The target is a short-chain alcohol dehydrogenase-like protein.

Target sequence: MADRLKGKRAVVTAAAAGIGRACAVAFAREGATVIATDINESGIASLTKEGIAEVAKLDVRSTADVNAFAKRVGKVDILLNAAGFVHHGTILECSEEDFDFSFDLNVKSMHRTIRAFLPDMLAGGGGSIVNISSCAALRPPANRYVYSASKAAVSLLTRAVALDFITKGIRCNSICPGTVETPSMLDRAAAQGPQGKEMFVSRQKMGRLGTADEIASMAVYLGSDESAFTTGVDLVVDGGYML

Starting minibinder sequence: SSINFDKFKSFKSLYKFLKILLSFVDDKESKKELKKIIKKVKKAEGSSEETLEKLAKEGNEAYQNYWYRNNFSEEESDLFNSQLKEGYDEALKS

Here is the predicted structure of the unmutated complex.
Amino acid sequence: MADRLKGKRAVVTAAAAGIGRACAVAFAREGATVIATDINESGIASLTKEGIAEVAKLDVRSTADVNAFAKRVGKVDILLNAAGFVHHGTILECSEEDFDFSFDLNVKSMHRTIRAFLPDMLAGGGGSIVNISSCAALRPPANRYVYSASKAAVSLLTRAVALDFITKGIRCNSICPGTVETPSMLDRAAAQGPQGKEMFVSRQKMGRLGTADEIASMAVYLGSDESAFTTGVDLVVDGGYML
Amino acid sequence: SSINFDKFKSFKSLYKFLKILLSFVDDKESKKELKKIIKKVKKAEGSSEETLEKLAKEGNEAYQNYWYRNNFSEEESDLFNSQLKEGYDEALKS
Repeated sequence: MADRLKGKRAVVTAAAAGIGRACAVAFAREGATVIATDINESGIASLTKEGIAEVAKLDVRSTADVNAFAKRVGKVDILLNAAGFVHHGTILECSEEDFDFSFDLNVKSMHRTIRAFLPDMLAGGGGSIVNISSCAALRPPANRYVYSASKAAVSLLTRAVALDFITKGIRCNSICPGTVETPSMLDRAAAQGPQGKEMFVSRQKMGRLGTADEIASMAVYLGSDESAFTTGVDLVVDGGYML
Repeated sequence: SSINFDKFKSFKSLYKFLKILLSFVDDKESKKELKKIIKKVKKAEGSSEETLEKLAKEGNEAYQNYWYRNNFSEEESDLFNSQLKEGYDEALKS
């Protein structure tokens, strides 16, 4: 499909790999003018060959960097927040530093980008904010204490932003992916033998992994006018994992 | 089951793990950061427990920065953590 995002401007964070990259590419394929960002500048350089209008290094952990970037870019129609970190451990294995880093990257980074872009979105009559959460926000896996807590915060901040600006043309939604394959994940799993992949496949009741493109399809819907009546929700895309 | 930098109770165990971690890291900036910390740990061998805790914290920050620079998925994170676990357990025995 083409032109579902024609005339729209989009900013995508953490666009160097994975879900963020797939979303940036999918938005461009649907006609959006995309500005793709990541802290890893070399990782986003190739995106200009995939129809991306601009790539930019962006440290979403820096308030100054985010504010300067938003001021330069101006009004966007779509803000997609995809940065995250997965801490492994129980509460007893989560140091003060681990907690702070997890919340700074997974939660506060979205606070920074939303706060920086929202004024121009409001002045321009609205827009769509899409936050990549996780099924961990809704049902925590073992040994993911701070990760699950941070993703629950993402899901709820999404609802808060949606509610506070609902009459001003702002929509704000989260996507909660299940297990999603990437080439890097498949290569690492293959190196561990056939059982490496089986562990992830068995989590989904559909009996397969999701793809980053399947997550990006939901992001396109949420960025488009097709989702005009969709706001303040967690959109689970998980192959039945949560069932 | 996790990599917990608070568990390193000697400079030797911290040094050993940081060397193992360095072997997995593939980007220039993360390698440079880790090499700097490894040198500090080597020079500080035999000093205070407070110094050990400070350097372990710096090691954890380098570890966190590596993840941020690479934006690993949940699944990539699980696999990387699994790959490091043997080296982590071995280093703790030092």

All structures and outcomes here are a model's predictions and may not match real binding.

The first step, E76Y in the binder's helix 4, ranked worse than the starting design. Glu76 had hydrogen-bonded to target Thr182 and Ser184. Tyrosine still lay against target Ser184 and Met185 but traded both bonds for one to Arg188, suggesting that a carboxylate suited those hydroxyls better.

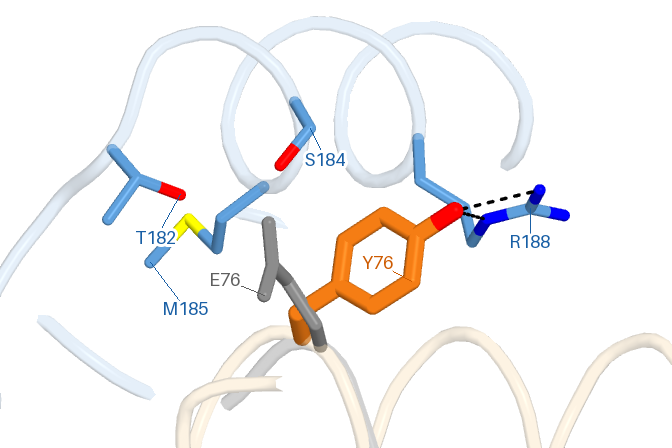
E76Y, with the old side chain gray, the new one orange, and target Thr182, Ser184, Met185 and Arg188 blue. In every panel, a dashed line is a polar contact in that particular model; the text follows the consensus of the predictions, so the two can differ.

Q83E, farther along helix 4, outperformed the starting design in silico. Gln83 had only grazed target Arg188 and Gln192, whereas glutamate formed a salt bridge with Arg188. The two side chains are nearly the same size, so the charge probably supplied the gain. This became the best design so far.

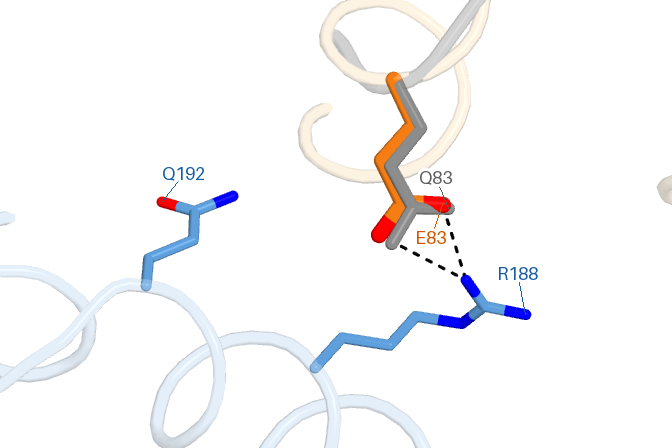
Q83E beside target Arg188 and Gln192.

S2A, in the binder's N-terminal loop, ranked about level with the best design so far and was not kept. Ser2 had rested on target His88 and hydrogen-bonded to its backbone. Alanine, lacking the hydroxyl, touched target Glu93 instead, so that bond appeared dispensable.

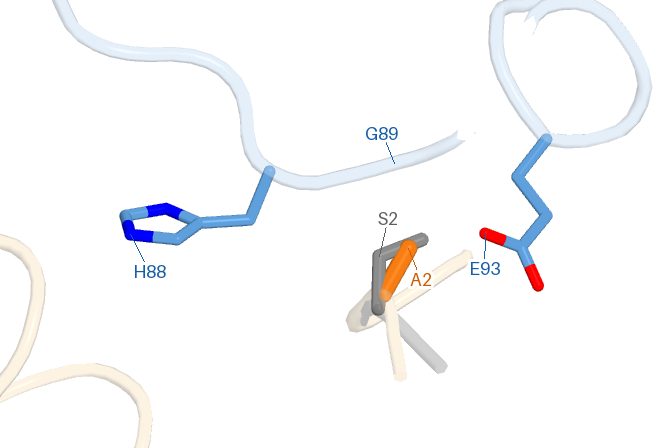
S2A near target His88, Gly89 and Glu93.

E76Y was tried again, now alongside Glu83, and underperformed in silico. Once more the hydrogen bond to target Thr182 gave way to one with Arg188, apparently a poor exchange in either background.

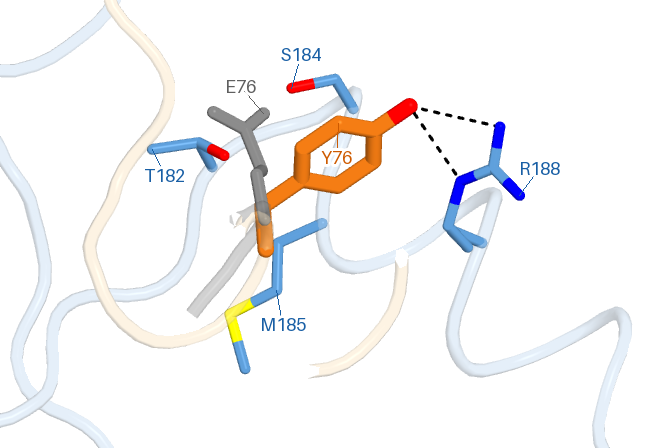
E76Y with target Thr182, Ser184, Met185 and Arg188.

The next swap, E74L in helix 4, was expected to reduce affinity sharply. Glu74 had sat against target Val86 and Tyr147 and hydrogen-bonded to Ser134. Leucine touched target Pro141, Arg144 and Tyr147 but could offer no such bond, and binder Asp78 lost its bond to target His88. Removing a negative charge so near an arginine was a plausible cause of the drop.

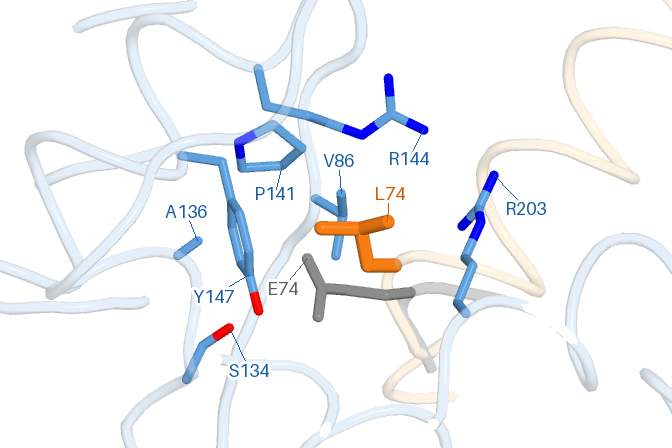
E74L among target Val86, Ser134, Pro141, Arg144 and Tyr147.

E75P, one residue along, left predicted affinity essentially unchanged and was not adopted. Proline covered target Thr179, Met185 and Phe200 just as glutamate had, suggesting that nonpolar contact mattered more here than charge. Meanwhile, binder Glu74 let go of target Ser134 and Tyr147 and paired with Arg144.

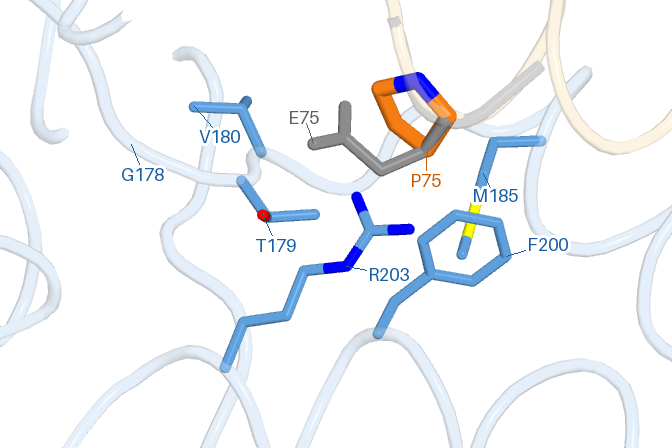
E75P against target Thr179, Met185 and Phe200.

N4M in the N-terminal loop and Q64M in helix 3 together made the design more likely to bind, by the model. Met4 settled against target Glu93, which Asn4 had only brushed. Met64 gave up glutamine's hydrogen bond to target Asp98 but reached Phe85 as well as Phe101, and a flexible, nonpolar side chain generally fits well against such rings. Neither swap was tested alone, so the credit could not be assigned. Both were carried forward.

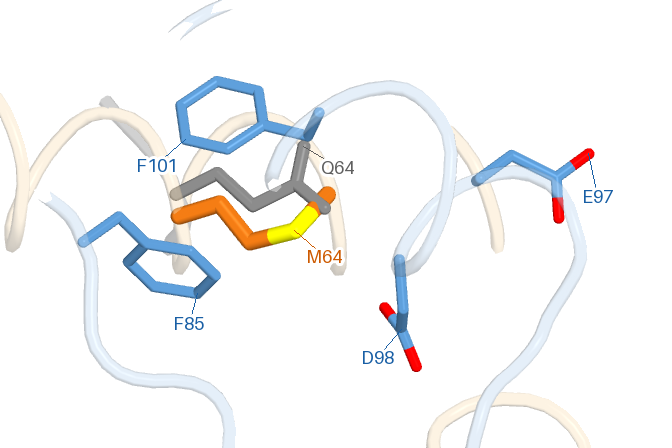
Q64M with target Phe85, Asp98 and Phe101.

L79W in helix 4 ranked far worse than the best design so far. Leu79 had nestled among target Met185, Arg188, Ala189 and Phe200. Tryptophan reached target Gln192 and Met199 but left Arg188, while binder Glu75 lost contact with target Met185. The indole was probably too bulky for a site that leucine already fitted.

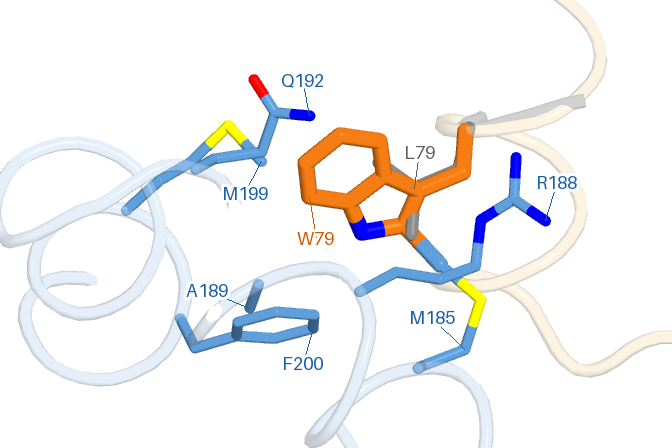
L79W among target Met185, Arg188, Ala189, Gln192, Met199 and Phe200.

Pairing E61Q in helix 3 with S82R in helix 4 made no appreciable difference to the ranking. Glu61 had lacked a steady partner, and Gln61 found target Phe101. Ser82 had scarcely reached target Gln192, whereas the longer Arg82 hydrogen-bonded to it and touched Met199. The contacts did not explain why these additions brought no benefit, and neither swap was retained.

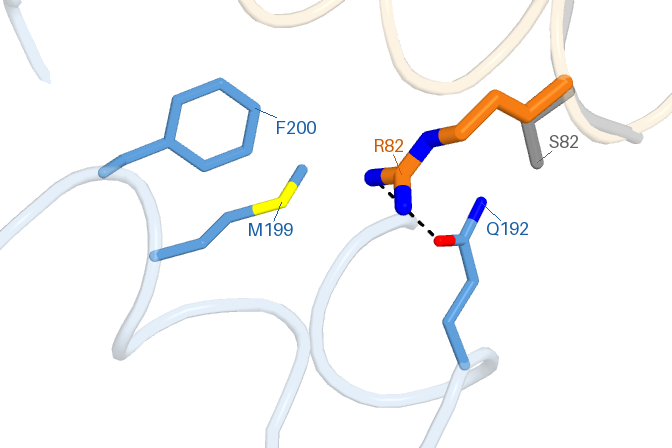
S82R near target Gln192, Met199 and Phe200.

With E74Y, the model judged the design much less likely to bind. Glu74 had been hydrogen-bonding to target Ser134 and Tyr147. The tyrosine variant could not be placed reliably, so there were no new contacts to interpret.

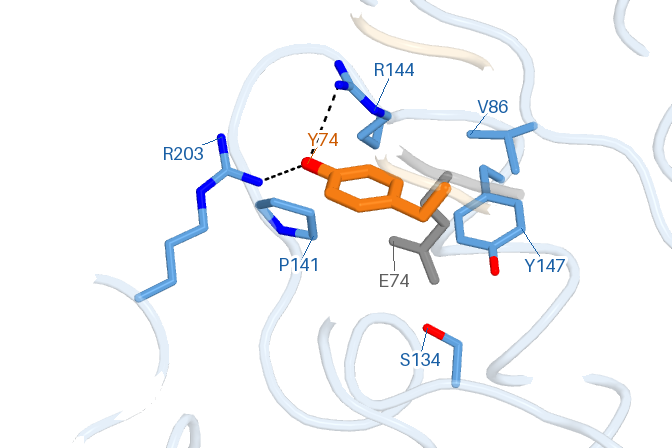
E74Y with target Val86, Ser134, Arg144 and Tyr147.

E74R reversed the charge at the same position and underperformed badly in silico. Arginine lay against target Val86 and Arg144, bonding to the latter through its own backbone, and the bonds to Ser134 and Tyr147 disappeared. Binder Asp78 also lost its hydrogen bond to target His88 and its salt bridge with Arg203. A positive side chain was presumably unwelcome in this basic patch.

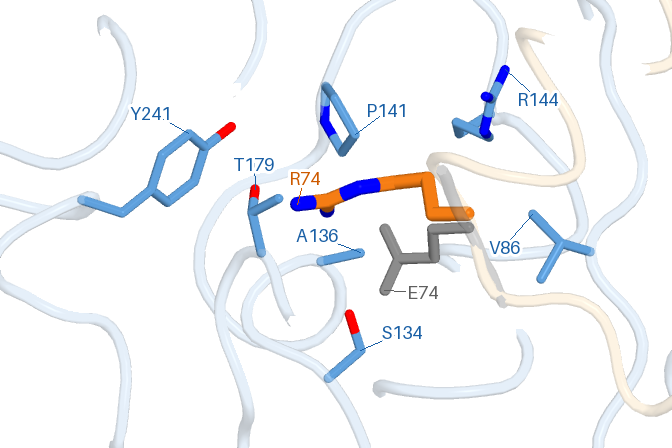
E74R beside target Val86, Ser134 and Arg144.

E74D was expected to reduce affinity. Aspartate stayed against target Val86 and replaced the bonds to Ser134 and Tyr147 with a salt bridge to Arg144, while binder Asn81 came away from target His88. The penalty was smaller than with leucine, tyrosine or arginine, suggesting that negative charge mattered most and glutamate's extra reach also helped.

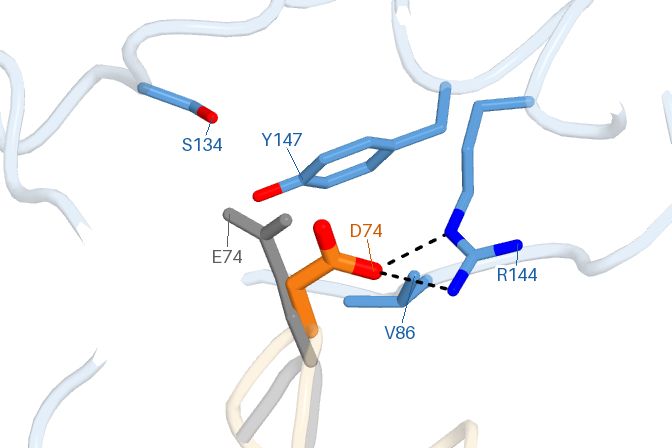
E74D among target Val86, Ser134, Arg144 and Tyr147.

N71Y, in the loop between helices 3 and 4, ranked far worse. Asn71 had hydrogen-bonded to the backbone of target Ala14. Tyrosine instead engaged target Ile39, Leu105 and Asp59, all partners of binder Tyr68 in the starting design. The binder shifted, and its Lys57 and Asn60 lost their respective links to target Glu97 and Asp98. Accommodating the ring seemed to cost helix 3 those polar anchors.

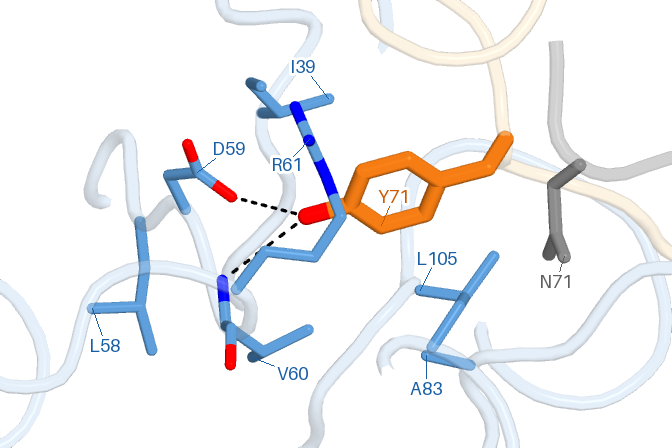
N71Y near target Ile39, Asp59 and Leu105.

A large loss of affinity was also predicted for N71L. Leucine remained beside target Ala14, but its side chain could not hydrogen-bond to the backbone. Taken with the tyrosine result, this pointed to a need for a compact polar residue in the loop.

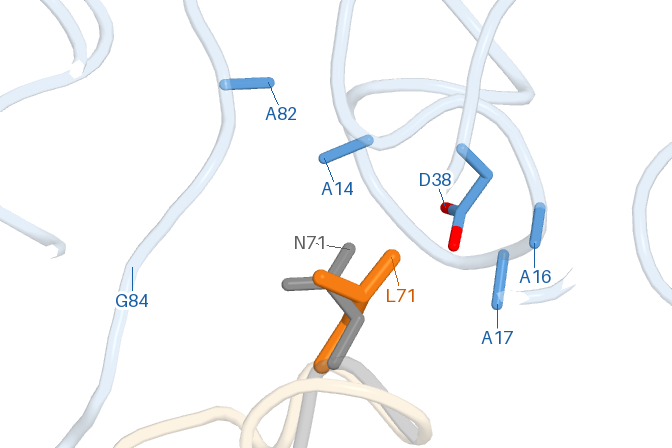
N71L with target Ala14, Ala16, Ala17 and Asp38.

The next step, W67F in helix 3, was expected to enhance affinity and became the best design so far. Both rings rested on target Phe85, and the contact changes lay elsewhere. Binder Asn71 moved its hydrogen bond from target Ala14 to Asp38, and binder Glu74 exchanged its bonds to target Ser134 and Tyr147 for a salt bridge with Arg144. The smaller ring may have let these neighbours settle more favorably.

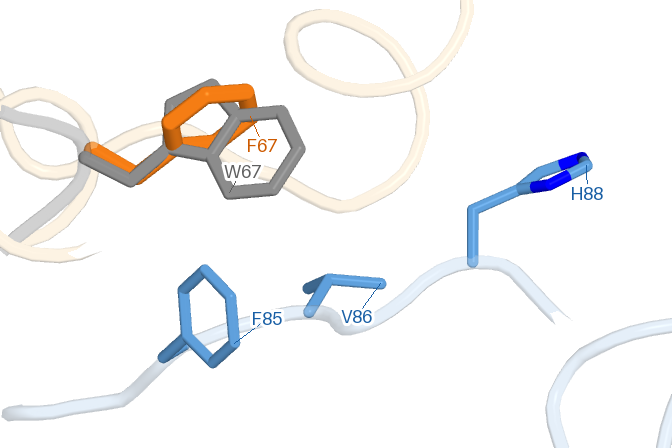
W67F beside target Phe85, Val86 and His88.

M64Y made binding much less likely, by the model. Tyrosine kept methionine's contacts with target Phe85, Asp98 and Phe101 and even added a hydrogen bond to Asp98. The contacts therefore did not explain the loss, although a rigid ring might fit less comfortably than a flexible chain.

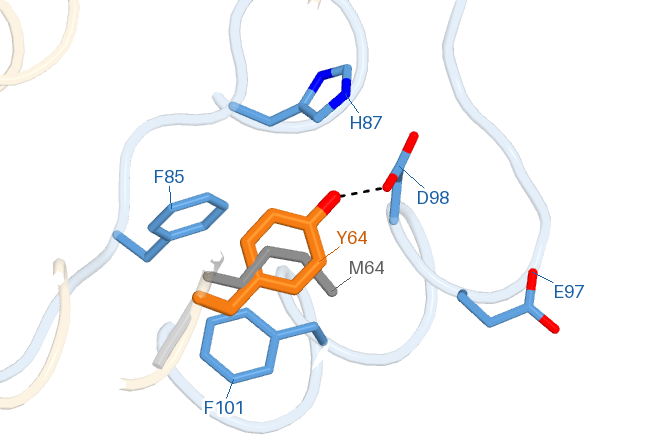
M64Y against target Phe85, Asp98 and Phe101.

S2A, repeated on the best design so far, again left the ranking about where it was and was not kept. Serine and alanine both touched target Glu93, so the hydroxyl seemed to contribute little.

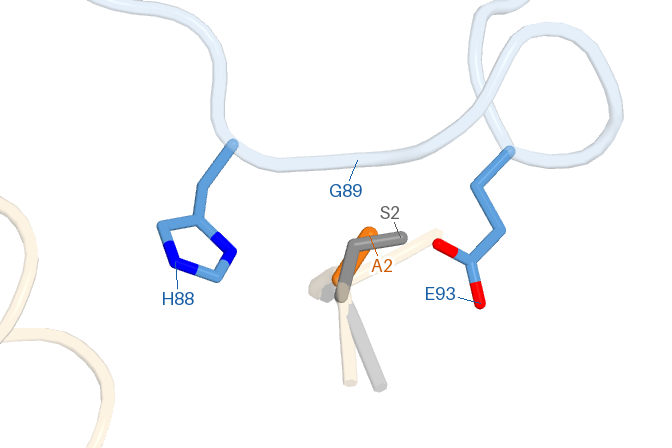
S2A with target His88, Gly89 and Glu93.

The best design overall carried N4M, Q64M, W67F and Q83E. It ranked far better than the start, and its interface was predicted with confidence.

Final sequence: SSIMFDKFKSFKSLYKFLKILLSFVDDKESKKELKKIIKKVKKAEGSSEETLEKLAKEGNEAYMNYFYRNNFSEEESDLFNSELKEGYDEALKS

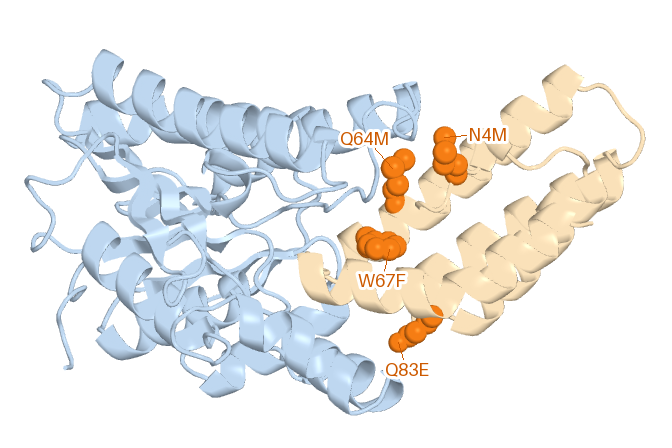
The whole final complex, with the target pale blue, the binder pale orange and the side chains that differ from the start as orange spheres.

Against this target, the predictions favored an acidic helix 4 on the binder: Glu74 facing target Arg144, Glu83 paired with target Arg188, and Glu76 bonded to target Thr182 and Ser184. Among these acids, a medium-sized hydrophobic residue, Leu79, suited the target surface around Met185 and Phe200. In helix 3, the preferred residues were Phe67 on target Phe85 and a flexible Met64 against target Phe85 and Phe101, with a compact, hydrogen-bonding Asn71 in the following loop. Binder Lys57, Asn60, Tyr68 and Asp78 made polar contacts in both the starting and final designs, but they were never swapped, so their importance remained untested.

Binder positions 2, 61, 75 and 82 tolerated the swaps tried without gaining from them. The predictions argued against removing, reversing or shortening the acid at 74, putting leucine at 71, or introducing large aromatic rings at 64, 71, 76 or 79, even where those rings made new contacts.